# Shaping an antibody interface against a BON domain-containing protein

The target is a BON domain-containing protein from Planctomycetia, or possibly one domain of it: MSLITLESSRACQALRGSALPALRKLSLQETEAVVVINGRVSSYYLKQLAQEAVMPALDGRELQNQVAVVREPAMYQS

The starting binder is an antibody Fv: VH: QVQLVESGGGLVQPGRSLRLSCAASGFTFSTSIMHWVRQVPGKGLEWVSGIYIYLGTKVYADFVKGRFTIARDNAKNSLFLQMNSLRAEDTALYYCAKEGDYYDYGNFGLDVWGQGTTVTVSS VL: AIQMTQSPSSLSASVGDRVTITCRTSQTSEAFLNWYQQKPGKAPKLLIYDANKLQSGVPSRFSGSGYGTDFTLTISSLQPEDFATYFCQQEYDLPWAFGQGTKVEIK

The predicted pose of the binder on its target:
């Protein structure tokens, strides 16, 4: 098993290459059939941007955008 | 030891060009996000440009688009800023800065800075 | 572009004082807000990232808080080496922007 590190896949590089820190901190799981995006963002706009960043690197695989939209994390609400 | 050293500043006339360089050492340059930030002495900081990893995305502040070009040479551990059509308001101390890697040190922000190189644009 | 306004522009304080500096952004920066310290003739130094996380090597008397548009840097007990200018910086949306700075001077 290679840690073909997340940095070596095109999909991972699309997220880690973003100018937006909100996208760079998202996680990615890949198989031969599926690319899964996980993590949290504050808006549906950011969730859509994550999907758009990864789409060119799907190489025929299914995309599962599992990013949660969380308006304000509880740890910051005071 | 982690270090950034800028060079290439100087006195130039308006309309002319300069190329700034930044030599990096003590960290893996090729996987680091790099920025240029400028400051008029005694004044605030102003972000100029950034260059990102993997895709090589280059971003610029509105006031410098079309005049400045950021570039990197990973083989030489060097960052560059080509500044064309210089104006008096470009007079500043120019810093090279490294952005932190979330997955390496758990931080964002500009965590390593050089000492700056001065650009003076004057007739 | 996100506008950044710091308050106050300057302040005078004594060693041991609690110092509070605020940064307001013109639109949400979520938690993508950093704080820097700059001493004369020196490059800025990162203090706080992601609104409230302390950079390695920074004394615990520094803390940050806030989310969205209103952010605060606090120095719980001011030390002689803390007299400097402080800048906030948003990293939420391009173009990146710094606040105008807050100068902390000895009283």
């Amino acid at each position: 098993m290679s840690l073909i590190t997340l940095e070596s896949s095109r999909a991972c590089q699309a997220l880690r290459g973003s100018a937006l820190p909100a996208l760079r901190k998202l996680s990615l799981q890949e198989t031969e059939a599926v690319v899964v995006i996980n993590g949290r963002v504050s808006s549906y706009y950011l969730k859509q941007l994550a999907q758009e960043a990864v789409m060119p690197a799907l190489d025929g695989r299914e995309l599962q955008n599992q990013v949660a939209v969380v308006r304000e994390p509880a740890m910051y609400q005071s | 030891q982690v270090q950034l050293v800028e060079s290439g500043g100087g006195l130039v006339q308006p309309g002319r060009s300069l190329r700034l360089s930044c030599a990096a050492s003590g960290f893996t340059f090729s996987t680091s996000i790099m920025h240029w930030v400028r400051q008029v002495p005694g004044k605030g900081l102003e972000w100029v440009s950034g260059i990102y990893i993997y895709l090589g995305t280059k971003v610029y502040a509105d006031f410098v688009k079309g005049r400045f070009t950021i570039a990197r040479d990973n083989a030489k551990n060097s960052l560059f800023l080509q500044m064309n059509s210089l104006r008096a308001e470009d007079t500043a101390l120019y810093y090279c800065a490294k952005e932190g890697d979330y997955y390496d040190y758990g931080n964002f922000g500009l965590d390593v800075w050089g000492q700056g190189t001065t650009v003076t644009v004057s007739s | 572009a996100i506008q950044m306004t710091q308050s106050p522009s300057s302040l005078s304080a004594s060693v041991g004082d609690r110092v509070t500096i605020t940064c307001r952004t013109s639109q949400t920066s979520e938690a993508f807000l950093n704080w820097y310290q700059q001493k004369p003739g020196k490059a800025p130094k990162l203090l706080i990232y992601d609104a409230n996380k302390l950079q390695s090597g920074v004394p615990s008397r520094f803390s940050g808080s806030g989310y969205g548009t209103d952010f605060t840097l606090t120095i719980s007990s001011l030390q002689p080496e803390d007299f400097a200018t402080y800048f906030c910086q948003q990293e939420y949306d391009l173009p990146w922007a710094f606040g105008q700075g807050t100068k902390v001077e000895i009283k």

The site centers on target R16 to K25, where a short loop carrying A19 leads into a helical turn bearing P21, R24 and K25. Aromatic side chains from both antibody chains surround this stretch, and VH E99 pairs with target R24. VL also reaches target S42 and the segment from R71 to Y76.

Binder residues are marked VH or VL, and numbering is sequential along each chain. Every structure and binding outcome here comes from computation rather than experiment. Each substitution is made in, and compared with, the best design so far, called the working design.

## Design 1: VH Y54N

VH Y54N is predicted to be strongly unfavorable for binding. The CDR-H2 tyrosine lies against target E7, Q13, R16 and G17, whereas the asparagine variant cannot be placed reliably on the target. A small amide probably cannot cover the helical surface that the ring spans. The tyrosine stays.

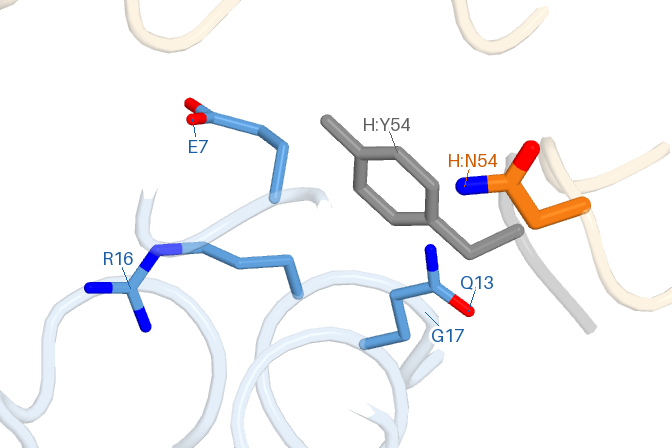
VH Y54N laid onto the earlier pose, with the old side chain gray, the new one orange, and target E7, Q13, R16 and G17 blue. Each close-up shows one of several predicted models, with close polar atoms joined by dashes; the text goes by what most predictions agree on, which may be fewer bonds.

## Design 2: VL Y92F

With VL Y92F applied, predicted binding is enhanced. The CDR-L3 tyrosine only grazes target L20, S42 and L46, while phenylalanine settles against L46. Removing the hydroxyl plausibly suits this nonpolar neighbor. Although VH Y54 loses its packing against target E7, this becomes the working design.

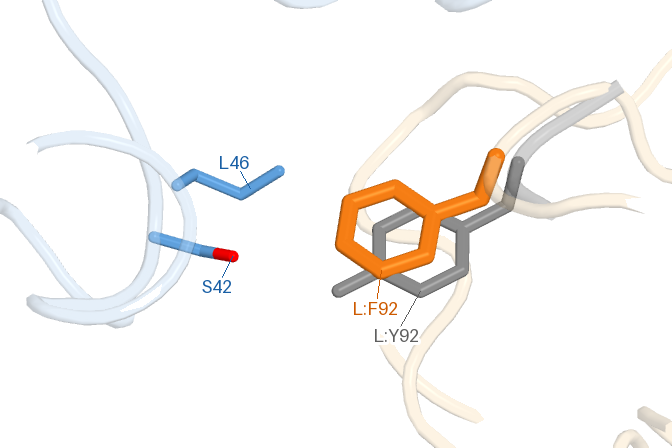
VL Y92F beside target S42 and L46.

## Design 3: VH Y102I

VH Y102I seems to diminish predicted affinity sharply. In CDR-H3, the tyrosine rests on target K25; with isoleucine, no convincing complex emerges. A flat ring can support the long carbon chain of lysine, which a shorter, branched side chain may fail to reach. The substitution is dropped.

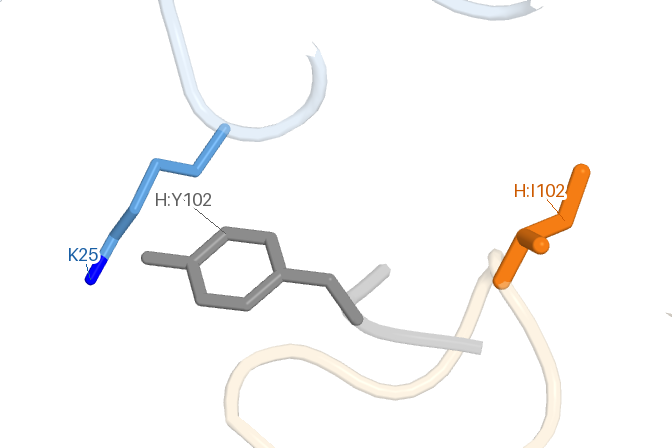
VH Y102I superimposed on the earlier pose, with target K25.

## Design 4: VL A31Y

VL A31Y has essentially no predicted effect on binding. The CDR-L1 alanine touches target Y76. Tyrosine keeps that contact and adds a hydrogen bond to target K25, which also gains a salt bridge with VL D50. The added contacts do not explain the unchanged outcome, and the working design keeps alanine.

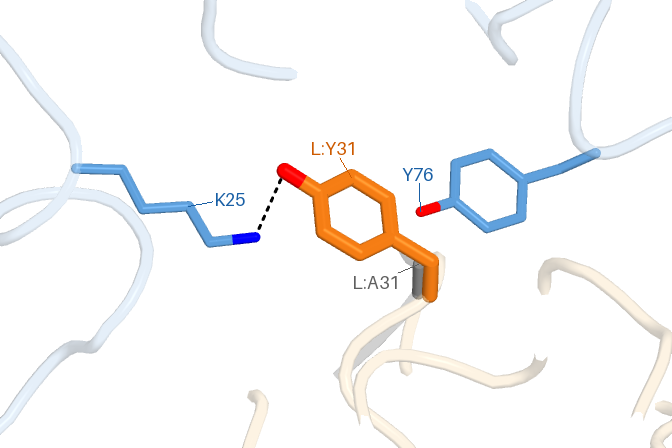
VL A31Y with target K25 and Y76.

## Design 5: VH I53A

With VH I53A applied, binding is expected to be greatly reduced. This CDR-H2 isoleucine only brushes target R16 and G17, yet the alanine variant has no dependable bound arrangement. Direct contacts do not account for so large a loss; the side chain may instead help shape the loop that presents VH Y52 and Y54. Isoleucine is retained.

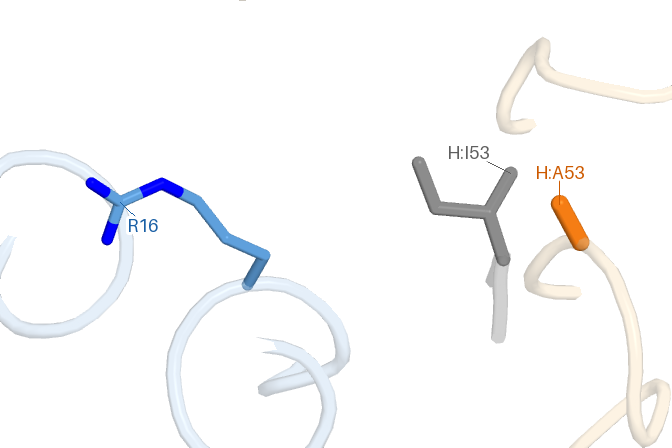
VH I53A laid onto the earlier pose, near target R16.

## Design 6: VL L94Y

VL L94Y appears to weaken modelled affinity severely. The CDR-L3 leucine sits at the edge of contact with target A19 and L20, and tyrosine leaves the position of the Fv uncertain. Light contact need not mean spare room: the larger ring may crowd the target loop or its own neighbors. Leucine stays.

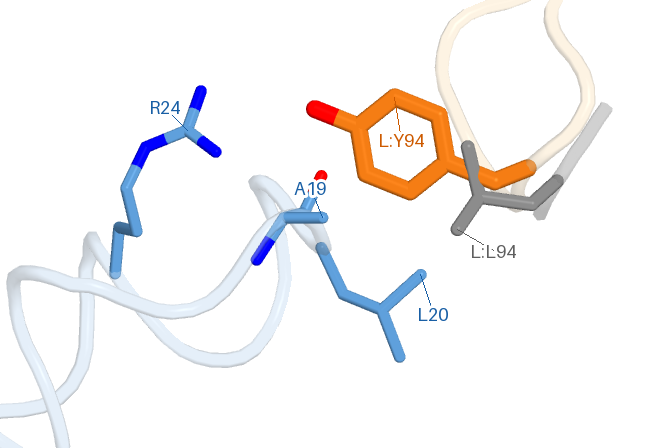
VL L94Y on the earlier pose, with target A19, L20 and R24.

## Design 7: VH E99D

VH E99D is computed to be highly unfavorable for binding. The CDR-H3 glutamate forms a salt bridge with target R24, while the aspartate variant yields no trustworthy complex. Aspartate keeps the charge but is one methylene shorter, suggesting that the carboxylate needs its full reach to meet the arginine. The working design is unchanged.

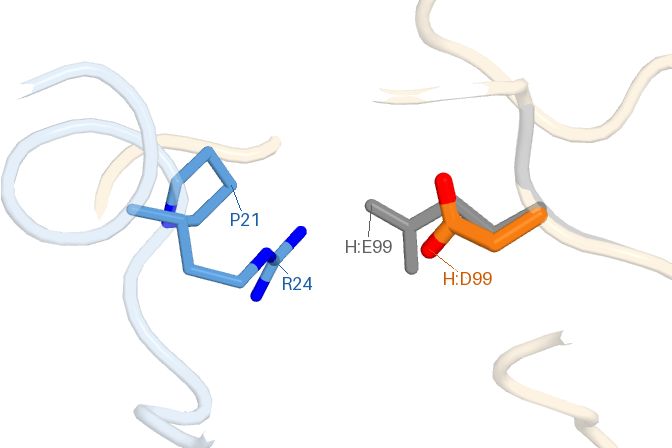
VH E99D overlaid on the earlier pose, with target P21 and R24.

## Design 8: VH E99Y

With VH E99Y applied, predicted binding falls steeply. Tyrosine offers length but no negative charge for the salt bridge to target R24, and again the Fv finds no clear placement. Together with the aspartate result, this suggests that the position needs both charge and fit. Glutamate is kept.

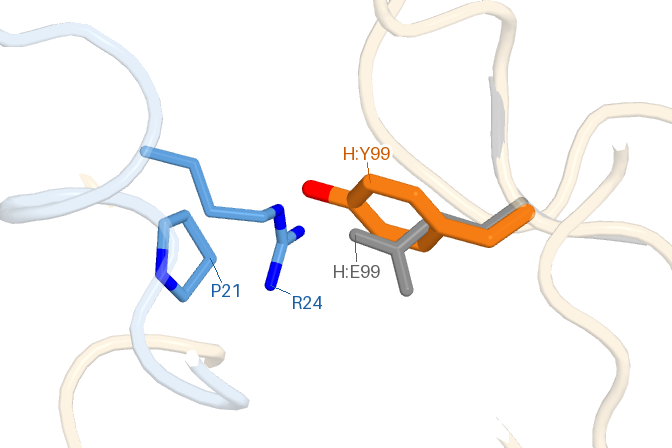
VH E99Y overlaid on the earlier pose, with target P21 and R24.

## Design 9: VH Y52L

VH Y52L seems to diminish computed affinity greatly. The CDR-H2 tyrosine covers A19 in the target loop, and leucine gives no well-defined binding mode. Since leucine is also hydrophobic, nonpolar character alone appears insufficient; the shape of the ring or its hydroxyl may matter. The substitution is set aside.

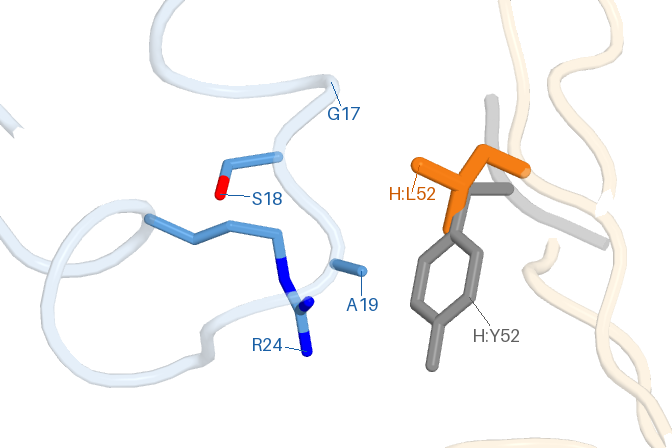
VH Y52L on the earlier pose, with target G17, S18, A19 and R24.

## Design 10: VL E30L

VL E30L is predicted to be very unfavorable for binding. The CDR-L1 glutamate lies against target S42 and hydrogen bonds to both its side chain and its backbone. A leucine side chain can make neither bond, which probably explains why the variant cannot be positioned with confidence. Glutamate remains.

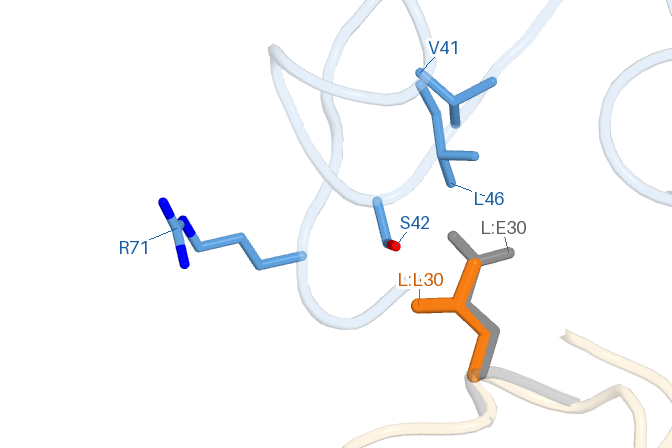
VL E30L superimposed on the earlier pose, with target V41, S42, L46 and R71.

## Design 11: VH Y52E

With VH Y52E applied, modelled binding is much reduced. A flexible acid replaces the ring over target A19, and no reliable complex results. Both a nonpolar and a charged replacement fare poorly here, pointing to a need for the broad aromatic side chain. The working design keeps tyrosine.

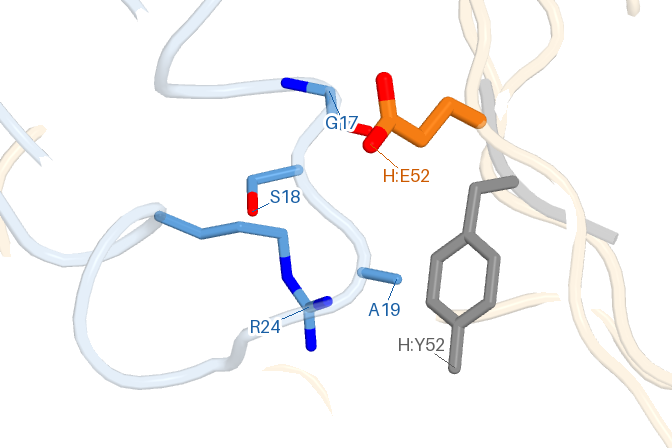
VH Y52E with target G17, S18, A19 and R24.

## Design 12: VH Y103N

VH Y103N seems to leave predicted affinity intact. The CDR-H3 tyrosine leans on target R16, hydrogen bonds to it, and also bonds to the backbone of target K25 and L26. Asparagine makes no consistent target contact, and VH Y102 loses its packing on target K25. The contacts do not explain this tolerance, though polar bonds can contribute little when water is an equally good partner. The substitution is not carried forward.

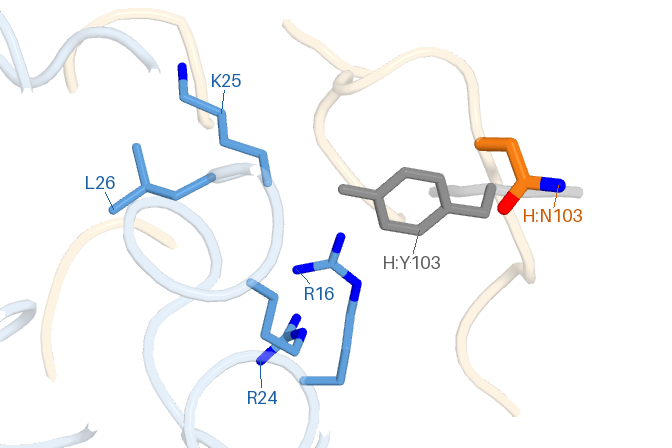
VH Y103N with target R16, R24, K25 and L26.

## Design 13: VH L55F

VH L55F is computed to be about neutral for binding. The CDR-H2 leucine sits over target G17, whereas phenylalanine meets Q13 and A14, roughly a turn earlier in the same helix. One modest packing interaction apparently replaces another of similar value. Leucine stays in the working design.

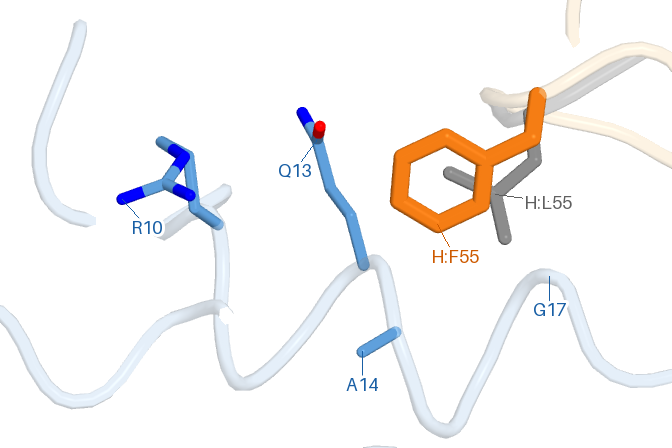
VH L55F beside target R10, Q13, A14 and G17.

## Design 14: VH L55Y

With VH L55Y applied, binding is predicted to drop sharply. Leucine contacts target G17, but tyrosine produces no credible bound model. Because phenylalanine is tolerated, the hydroxyl is the likely difficulty, perhaps through crowding or burial without a partner. The substitution is discarded.

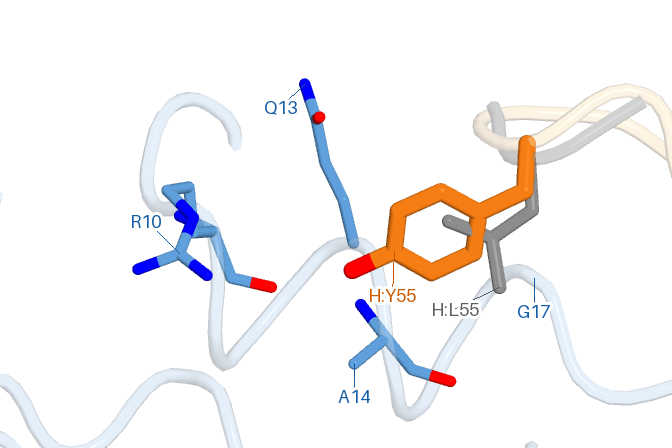
VH L55Y laid onto the earlier pose, with target R10, Q13, A14 and G17.

## Design 15: VL E91I

VL E91I seems to enhance predicted affinity. In the working design, this CDR-L3 glutamate makes only glancing contact with target P21. Isoleucine packs against the proline, whose nonpolar ring probably suits a hydrocarbon better than a carboxylate.

Elsewhere, VH Y52 gains contact with target R24, and VH Y102 takes over from VH Y103 in packing against target R16. The new working design carries VL E91I together with VL Y92F.

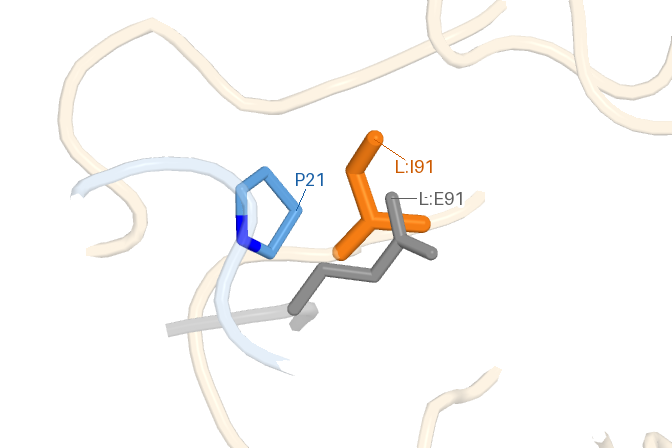
VL E91I beside target P21.

## Design 16: VH I53P

VH I53P has little or no predicted effect on binding. Isoleucine skims target R16 and G17, and proline skims only G17. VH Y52 loses its packing on target R24, as does VH L55 on target G17.

That proline is tolerated where alanine is not fits a role in loop shape, which either a branched side chain or a rigid ring might support. The working design retains isoleucine.

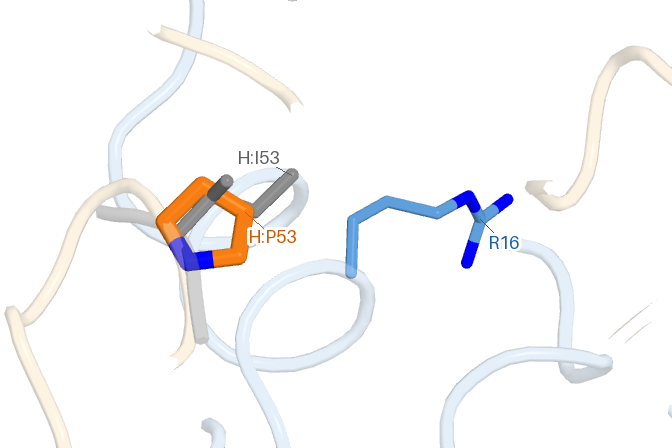
VH I53P near target R16.

## Design 17: VH F108I

With VH F108I applied, computed binding is greatly reduced. The CDR-H3 phenylalanine spans target P21, R24 and K25. Isoleucine still reaches P21 and K25 but misses R24, and VH Y102 also loses contact with target K25. The ring seems both to fill the center of the interface and to support neighboring packing, so it is kept.

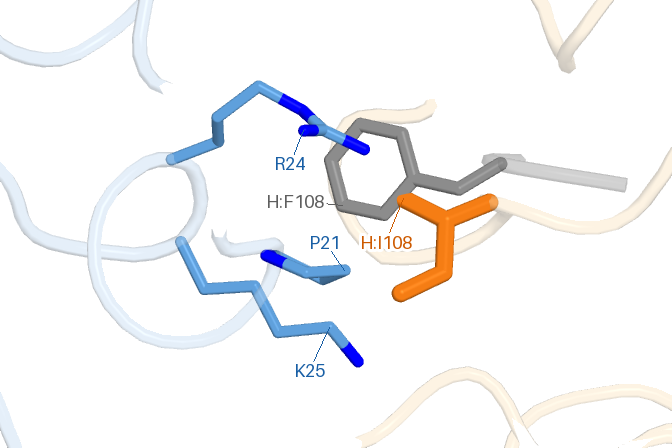
VH F108I with target P21, R24 and K25.

## Design 18: VL A31Y

VL A31Y seems to enhance predicted affinity in the present working design. Where alanine touches only target Y76, tyrosine lies against both K25 and Y76. The backbone of VH G106 gains a hydrogen bond to target K25, the backbone of VL D50 gains one to target Y76, and VL A51 also meets that ring. VH Y52 gives up its contact with target R24.

The same substitution is neutral in design 4, whose background differs only in lacking VL E91I. Isoleucine there may seat the Fv so that the new ring packs productively. This time the substitution is carried forward.

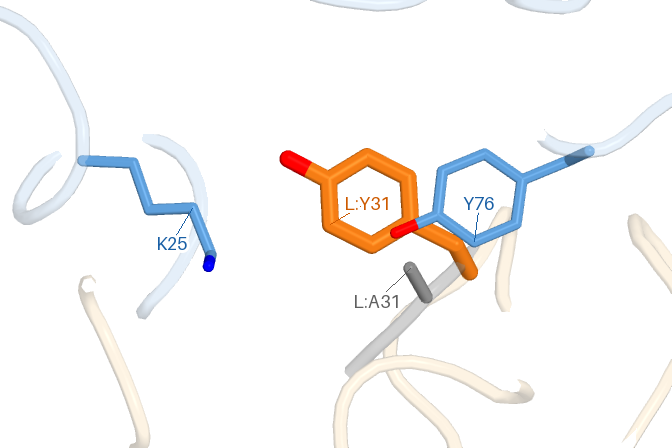
VL A31Y with target K25 and Y76.

## The resulting design

The best design combines VL A31Y, VL E91I and VL Y92F with an unchanged VH, and is predicted to bind far better than the starting Fv.

Its sequence is: VH: QVQLVESGGGLVQPGRSLRLSCAASGFTFSTSIMHWVRQVPGKGLEWVSGIYIYLGTKVYADFVKGRFTIARDNAKNSLFLQMNSLRAEDTALYYCAKEGDYYDYGNFGLDVWGQGTTVTVSS VL: AIQMTQSPSSLSASVGDRVTITCRTSQTSEYFLNWYQQKPGKAPKLLIYDANKLQSGVPSRFSGSGYGTDFTLTISSLQPEDFATYFCQQIFDLPWAFGQGTKVEIK

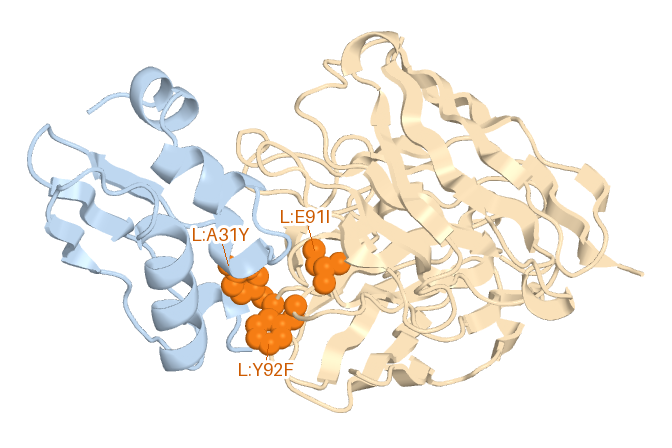
The whole final complex, with the target pale blue, the binder pale orange, and side chains that differ from the start as orange spheres.

## What this target wants from a binder

The predictions favor a largely aromatic enclosure around target P21, R24 and K25, with a well-placed acid. VH F108 spans all three residues, VH Y102 supports the lysine, and VH E99 supplies the charge and reach for the arginine. Alongside them, tyrosines at VH 52 and 54 cover target A19 and the preceding helix, while VL E30 hydrogen bonds to target S42. VH I33, VL F32, VL Y67 and VL W96 also line the interface, though their preferences are untested.

The predicted gains come from VL: isoleucine at 91 against target P21, phenylalanine at 92 against target L46 and, once that isoleucine is present, tyrosine at 31 against target K25 and Y76. There is some latitude in VH, where 103 accepts asparagine, 55 accepts phenylalanine and 53 accepts proline, each without clear benefit.

The predictions argue against replacing the rings at VH 52, 54, 102 and 108 with smaller side chains, shortening or neutralizing VH E99, or making VL E30 nonpolar. They also disfavor alanine at VH 53 and tyrosine at VH 55 or VL 94, so even positions with little target contact call for care.